Side-chain changes in a nanobody modelled against a NifU N-terminal domain protein

The target was a NIF system FeS cluster assembly NifU N-terminal domain-containing protein from Pseudomonadota.

Target sequence: MNQRDAFYDNTHVMKDSRMSDGFTVEQTSKSNGMWLKLFSRLDPEGRTEVHYHVHGCPHLIAITSMAIRDTQKKSIQELETLDIKKYAKIIDLPKNKKRPSFFVGRCFKRMYKAFQEGLILWNFQLQIMRSKDLKQIF

Starting nanobody, numbered sequentially along the chain: QVQLVETGGGLVQPGGSLKLSCAASGSSVSDYMMGWYRQAPGKQRELVATMTNVGLTMSEDSVKGRFTISRDNAKNTVYLQMNSLKPEDTAVYYCNALTSGSGIQVYWGQGTQVTVSS

This is the structural model for those sequences.
Amino acid sequence: MNQRDAFYDNTHVMKDSRMSDGFTVEQTSKSNGMWLKLFSRLDPEGRTEVHYHVHGCPHLIAITSMAIRDTQKKSIQELETLDIKKYAKIIDLPKNKKRPSFFVGRCFKRMYKAFQEGLILWNFQLQIMRSKDLKQIF
Amino acid sequence: QVQLVETGGGLVQPGGSLKLSCAASGSSVSDYMMGWYRQAPGKQRELVATMTNVGLTMSEDSVKGRFTISRDNAKNTVYLQMNSLKPEDTAVYYCNALTSGSGIQVYWGQGTQVTVSS
């Protein structure tokens, strides 16, 4: 995606409540007029699906759009290495205007933590389904 | 930390449908692996279906295709849609909530009776 397309891309904007079976992460900076909500789940193959709502400056919207595109169909481990600063560079974010980049980064770290918890519970789910004894206890 | 209350049980004819609800309070259902279990008289409690906090579901083979676990985070409620009910589905149905935090903790509801009989 080129710089201009990132400001107008709405491919992964949450359009309805179709991901009510996942989790959400919401982050607000009232002083900077920034708000981001992520709607996240795993598919049956353990790959990520992420949608979002965002309010803020065009730089925040563009960084969010690019970052979310790179979170689709990934393993949770692949999300750990996602570098939000890369998107700031693509849109030529001024060196003294780092707040949108940091804001998105914090929101993504919170999302990553929630996915890690999900991986632990998914492993338990698999163990329960494989064990006659665990199916009776849990 | 979490309190669970099942509702929606009742008497239904074979082939009928019921939708069970598990209303949670004290914590969000999205923080837990939620499950439905059932226990028939004189039998051990058995797993029916589970849903993780990231939306992954699994169900026991005997109910696959007939029962669907779902949730509504806004209402803090988990559901079990039961279709094509059979007499062998007669049981008390319990929901539970399980976390992997600092050790495994399991929270249970009081149960709701489902009776499938002609």
């Amino acid at each position: 995606m080129n710089q201009r397309d990132a400001f107008y891309d709405n491919t992964h904007v949450m359009k309805d409540s179709r991901m009510s079976d996942g989790f959400t992460v919401e982050q607000t900076s009232k002083s900077n007029g920034m708000w981001l909500k992520l709607f996240s789940r795993l598919d049956p193959e353990g790959r990520t699906e992420v949608h979002y709502h965002v309010h803020g400056c065009p730089h925040l919207i563009a960084i969010t759009s690019m970052a979310i595109r790179d979170t689709q169909k990934k393993s949770i481990q692949e999300l750990e290495t996602l570098d939000i600063k890369k998107y700031a560079k693509i849109i030529d974010l001024p060196k003294n205007k780092k707040r949108p980049s940091f804001f998105v980064g914090r929101c993504f770290k919170r999302m990553y933590k929630a996915f890690q918890e999900g991986l632990i519970l998914w492993n338990f789910q698999l163990q329960i389904m494989r064990s006659k004894d665990l199916k009776q206890i849990f | 930390q979490v309190q669970l209350v099942e509702t929606g049980g009742g008497l239904v004819q074979p082939g009928g449908s019921l939708k069970l609800s598990c209303a949670a309070s004290g914590s969000s259902v999205s923080d837990y692996m939620m499950g439905w279990y059932r226990q028939a008289p004189g039998k051990q409690r058995e797993l029916v279906a589970t849903m993780t906090n990231v939306g992954l579901t699994m169900s026991e083979d005997s109910v696959k295709g007939r029962f669907t676990i779902s949730r509504d985070n806004a209402k803090n409620t988990v559901y079990l849609q039961m279709n094509s009910l059979k007499p062998e589905d007669t049981a008390v149905y319990y929901c539970n909530a399980l976390t992997s935090g600092s050790g495994i903790q399991v929270y249970w509801g009081q149960g709701t009776q489902v009776t499938v009989s002609s």

All complexes described here were modelled, and every binding outcome is a prediction rather than a measurement.

The first step made two changes to the binder, M33P/V54F. In CDR1, M33 had rested against target L121 and Q125, while V54 in CDR2 had touched target F23, L42 and G118 and shared a backbone hydrogen bond with L42. The modelled interaction became stronger, and this design became the incumbent. P33 retained only L121, but F54 kept the valine's contacts and extended to target R41, I76, F115 and L119. The ring probably filled a largely hydrophobic pocket that valine had left partly empty, although the contributions of the paired changes could not be separated.

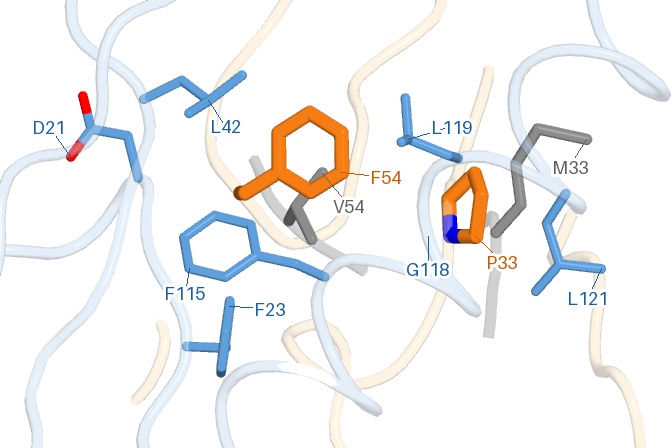
V54F and M33P near target F23, L42, F115, G118, L119 and L121, with old side chains in gray, new ones in orange and target residues in blue. Here and below, any dashes link polar atoms that lie close in one sampled model; the text follows the consensus of the predictions, so the two can differ.

The next step combined N53R/S100K. Binder N53, in CDR2, had hydrogen-bonded to the backbone of target A114, and S100, in CDR3, had lain against target L121. The pair was predicted to be neutral and was not retained. The nanobody adopted a different pose, in which neither long, positively charged side chain found a stable partner, so the result said little about their fit in the earlier arrangement.

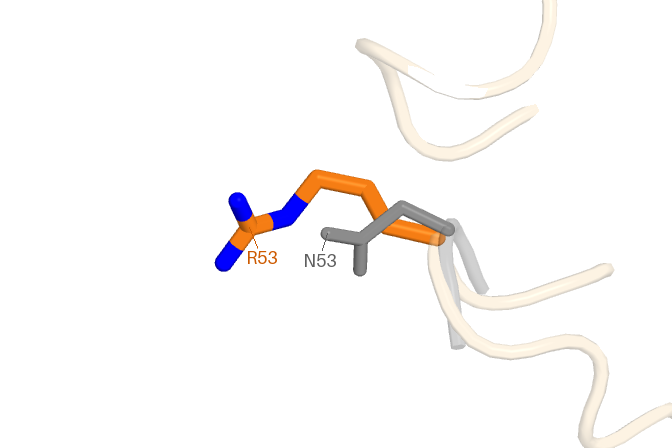
N53R, with the old binder laid onto the new pose and no target residue close enough to be drawn.

M58F altered a CDR2 methionine that had packed against W122, L126 and M129 on the target's helix. The modelled interaction was essentially unchanged, and the incumbent stood. Of these partners F58 kept only L126, while binder Y32 gained contact with target L121 and binder P33 with target W122. The rigid ring may have followed the helix surface less well than methionine, with the gains nearby making up the difference.

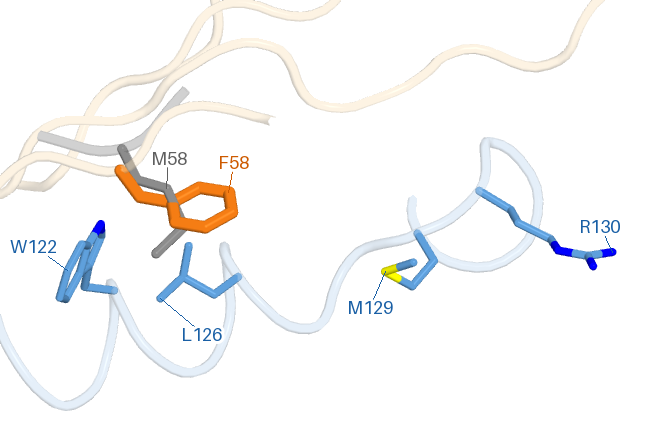
M58F beside target W122, L126, M129 and R130.

S100N returned to the CDR3 serine that touched target L121. It was computed to be neither favorable nor unfavorable, and serine was kept. Asparagine met the same leucine and nothing new, as might be expected when an amide is offered a side chain that cannot form hydrogen bonds.

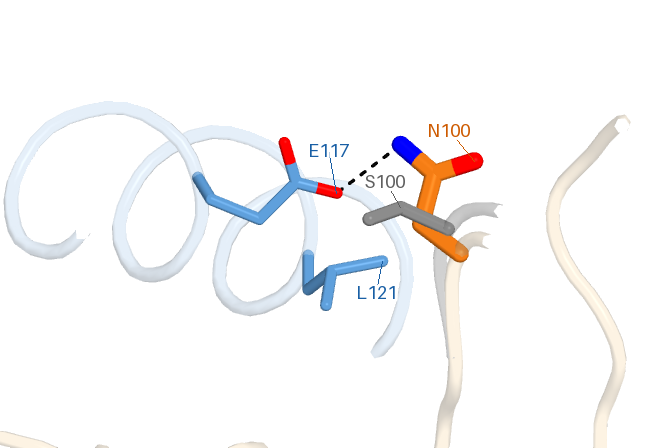
S100N near target E117 and L121.

In N53H/V106M, the changes fell on the asparagine bonded to the backbone of target A114 and on a CDR3 valine that touched target F138. The prediction was neutral, leaving the incumbent in place. H53 preserved the A114 bond and added both packing and a backbone hydrogen bond with target F23, while M106 stayed on F138. These gains may have been offset by losses elsewhere, including the contacts of binder F54 with target I76 and binder T50 with target W122.

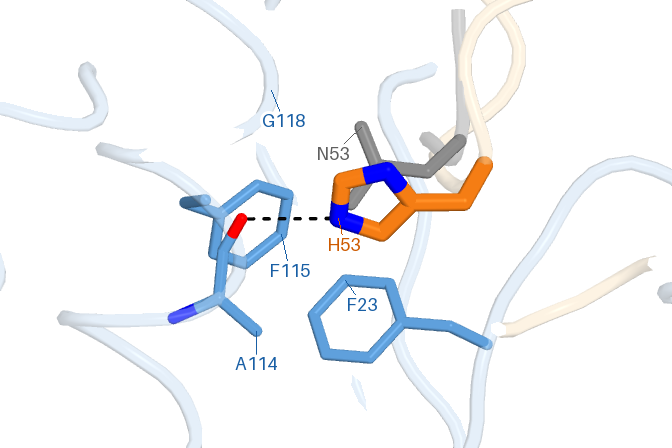
N53H among target F23, A114, F115 and G118.

G35L/N53S changed a CDR1 glycine that had only grazed target Q125, together with the asparagine bonded to target A114. The combination was predicted to be strongly deleterious and was discarded. No reliable binding arrangement emerged from which to read new contacts. Since position 53 had accepted other residues, leucine crowding the space left by glycine was a plausible cause, but neither change was tested alone.

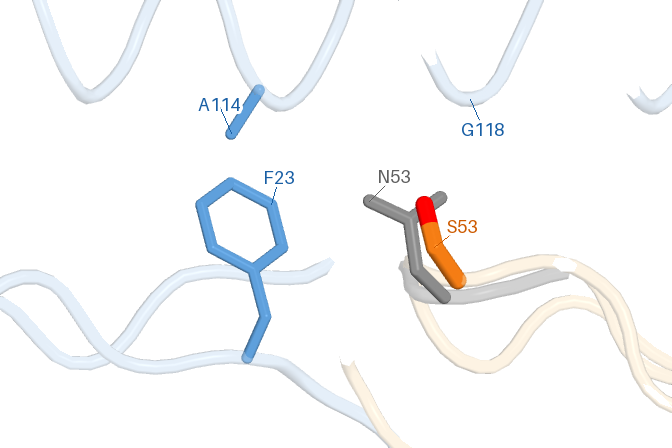
N53S near target F23, A114 and G118, with the variant laid onto the earlier design's pose.

L56R placed arginine at a CDR2 position where leucine had leaned on target L42. The change was computed to be favorable and was carried into a new incumbent. R56 lay against target W122, binder N53 gained packing with target F23, and framework E60 formed a salt bridge with target K132, although a few other contacts lapsed. Arginine can lay its flat, charged end against a tryptophan ring, which may explain the gain. The acidic target residues D43 and E45 were also nearby, but R56 formed no salt bridge with them.

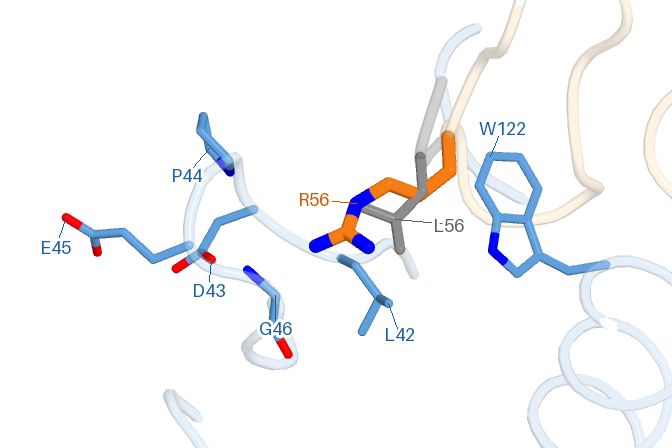
L56R with target L42, D43, E45 and W122.

F54N exchanged the binder phenylalanine that sat among target F23, R41, L42, F115, G118 and L119 for a small amide. The modelled interaction became far weaker, and phenylalanine stayed. The variant could not be placed on the target with confidence. Asparagine presumably left much of the pocket unfilled while bringing polar atoms into mostly nonpolar surroundings.

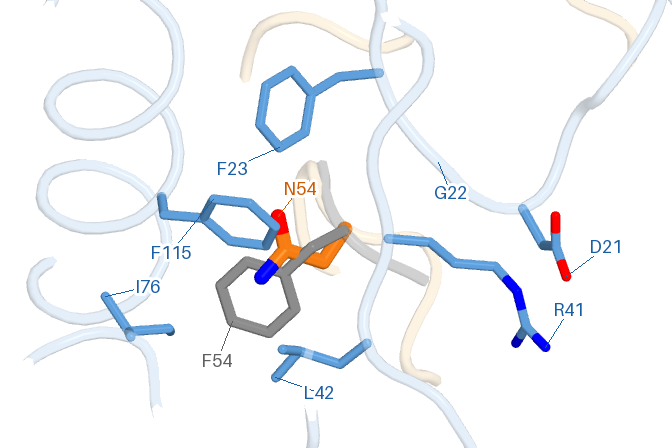
F54N near target F23, R41, L42, I76 and F115, with the variant laid onto the earlier design's pose.

The neighboring CDR2 glycine, which had made only marginal contact with target D21, was changed in G55Y. This was predicted to be highly deleterious and was rejected. Tyrosine did pack against D21, but framework R71 lost its hydrogen bond to the backbone of target S20. Glycine permits backbone angles that other residues resist, so the loop may have needed it to turn properly beside F54.

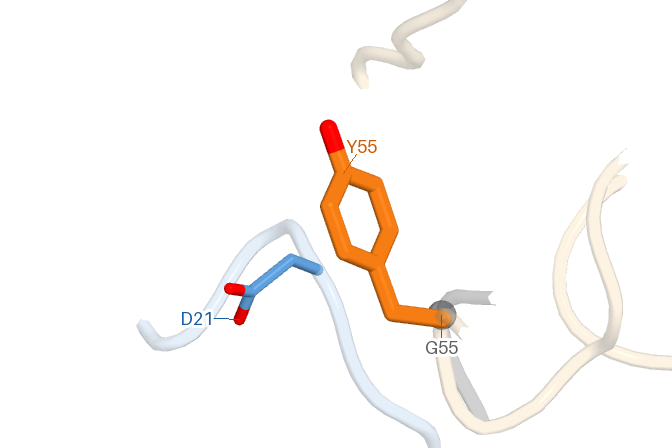
G55Y next to target D21.

F54Y/T99V added a hydroxyl to the binder ring in the pocket around target F23, L42 and F115, and replaced a CDR3 threonine that had scarcely reached target L121. The pair was computed to be very unfavorable, so the incumbent remained. No dependable complex was obtained. Burying a hydroxyl without a hydrogen-bond partner could account for this, although an effect of T99V could not be excluded.

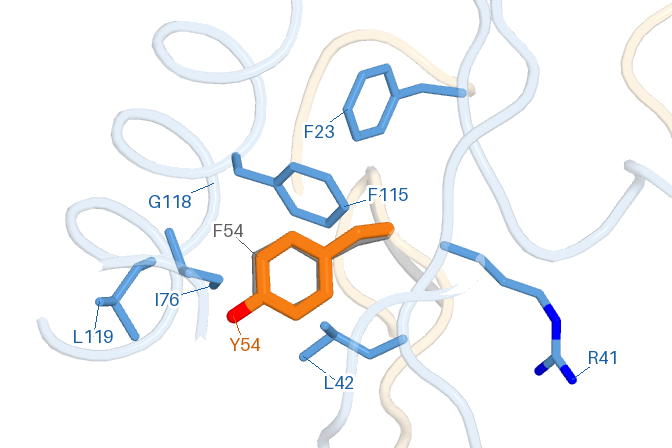
F54Y with target F23, R41, L42, I76, F115, G118 and L119.

T57S removed a methyl group from a CDR2 residue that had lightly brushed target W122. The modelled interaction weakened, and the change was dropped. Serine touched W122 just as lightly, but binder T50 lost its packing on target Q125, and binder N53 lost its packing and backbone hydrogen bond with target F23. The effect therefore seemed indirect, perhaps a small displacement of the loop.

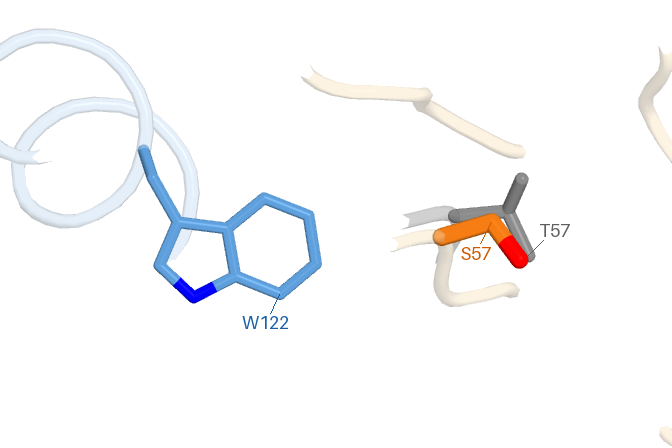
T57S beside target W122.

With F54L, the aromatic binder residue enclosed by target F23, R41, L42, F115, G118 and L119 became aliphatic. The predicted effect was strongly deleterious, and the incumbent was kept. Leucine held the backbone hydrogen bond to L42 and part of the packing but no longer reached R41 or L119, and binder N53 lost its packing on target F23 and its bond to target A114. Hydrophobicity alone was evidently insufficient. Taken with the other residues tried here, this suggested that the pocket suited the size and flat shape of an unsubstituted phenyl ring.

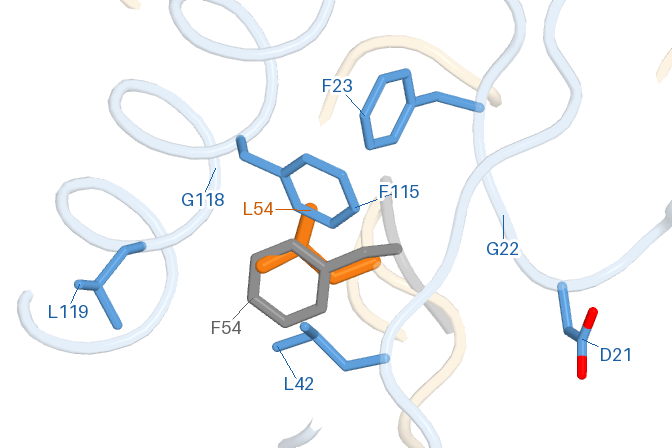
F54L among target F23, L42, F115, G118 and L119.

T57S/I104F paired the change at the threonine near target W122 with one at a CDR3 isoleucine that had packed against target L121 and F124. The modelled interaction was much weaker, and neither change was adopted. S57 remained peripheral and F104 added contact with target I120, but the salt bridge from binder E60 to target K132 disappeared. Because T57S alone had cost less, the bulkier ring probably added to the penalty, perhaps by shifting the nanobody on the helix.

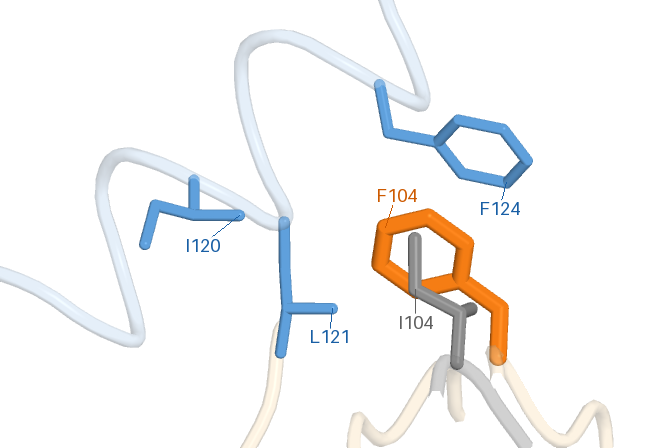
I104F against target I120, L121 and F124.

T50A shortened a CDR2 threonine that had both packed against and hydrogen-bonded to target Q125. It was computed to be unfavorable, and threonine was retained. Alanine touched target W122 instead, while binder R56 lost that tryptophan, and both the backbone bond from binder N53 to target F23 and the salt bridge from binder E60 to target K132 broke. The hydroxyl had probably satisfied the glutamine's amide and helped hold the loop in register.

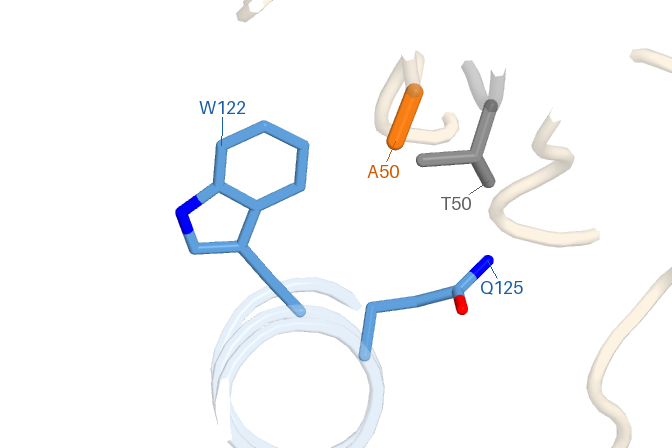
T50A near target W122 and Q125.

T57W/M58E changed the binder threonine at the margin of target W122 and the methionine spread across target W122, Q125, L126 and M129. Together they were predicted to be neutral, and the incumbent was unchanged. W57 made little contact despite its size, and E58 kept W122 and L126. Framework Y37 gained a hydrogen bond to target Q125 and framework L47 packed against it, possibly compensating for the lost methionine contacts, while binder R56 moved from target W122 to L42. The contacts did not explain why tryptophan was tolerated in this pair when serine alone had not been.

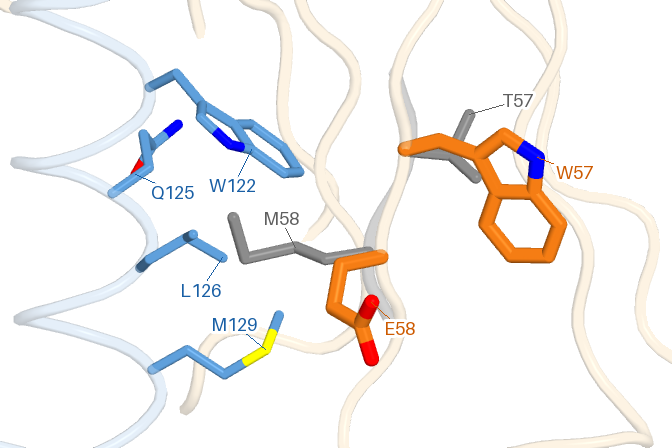
M58E and T57W with target W122, Q125, L126 and M129.

S30T added a methyl group to a CDR1 serine lying against target F23. The modelled interaction was about the same, so the change was not carried forward. Threonine made the same contact, suggesting that there was room for the methyl but little for it to gain.

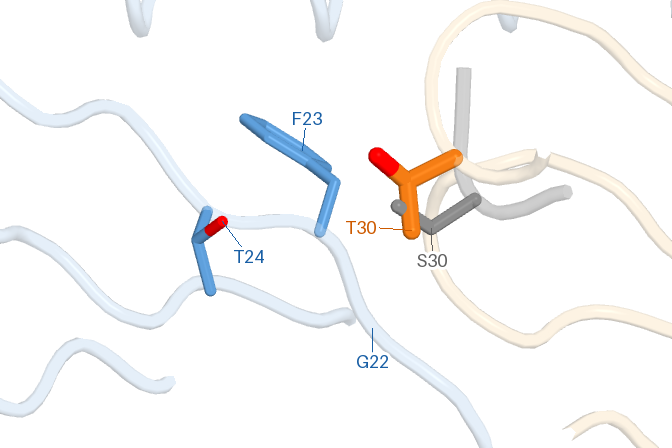
S30T beside target G22, F23 and T24.

T52A trimmed a CDR2 threonine that had packed against target W122. The change was predicted to be beneficial, and the variant became the incumbent. Alanine kept that contact, while binder F54 now also reached W122, and binder R56 touched target L42 as well as W122. Removing a branched, polar side chain probably let the loop close more snugly around the tryptophan.

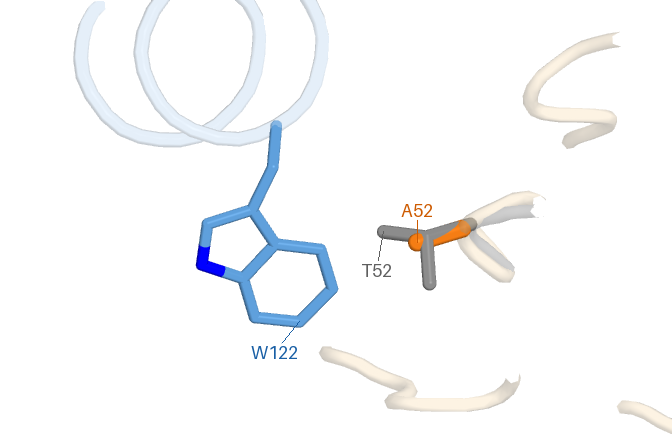
T52A against target W122.

This design, carrying M33P/T52A/V54F/L56R, was the best overall. Its modelled interaction was far stronger than that of the starting nanobody, and its interface was predicted with confidence.

Final sequence: QVQLVETGGGLVQPGGSLKLSCAASGSSVSDYPMGWYRQAPGKQRELVATMANFGRTMSEDSVKGRFTISRDNAKNTVYLQMNSLKPEDTAVYYCNALTSGSGIQVYWGQGTQVTVSS

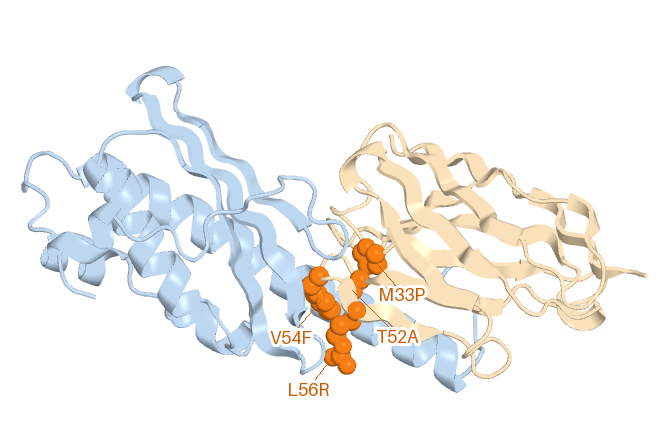
The final complex, with the target in pale blue, the binder in pale orange and side chains that differ from the start as orange spheres.

The predictions favored an interface carried chiefly by CDR2. Above all, they favored phenylalanine at binder position 54, in the pocket formed by target F23, L42, F115, G118 and L119. Around target W122, they preferred a small alanine at binder position 52 and an arginine at 56. They also favored keeping binder T50 to hydrogen-bond with target Q125, G55 for its likely role in the turn, and threonine over serine at 57. Binder P33, L98 and I104 covered the hydrophobic patch at target L121 and F124, although proline was never assessed alone. Binder positions 30, 58 and 100 accepted substitutions without predicted gain.

The changes to avoid, on these predictions, were a smaller or polar residue at binder position 54, a bulky one at 55, and loss of the threonine at 50. Tyrosine at 54, leucine at 35 and phenylalanine at 104 were also suspect, though each was seen only in a pair. Throughout, the models favored a close fit around the pocket and target W122 over added bulk elsewhere.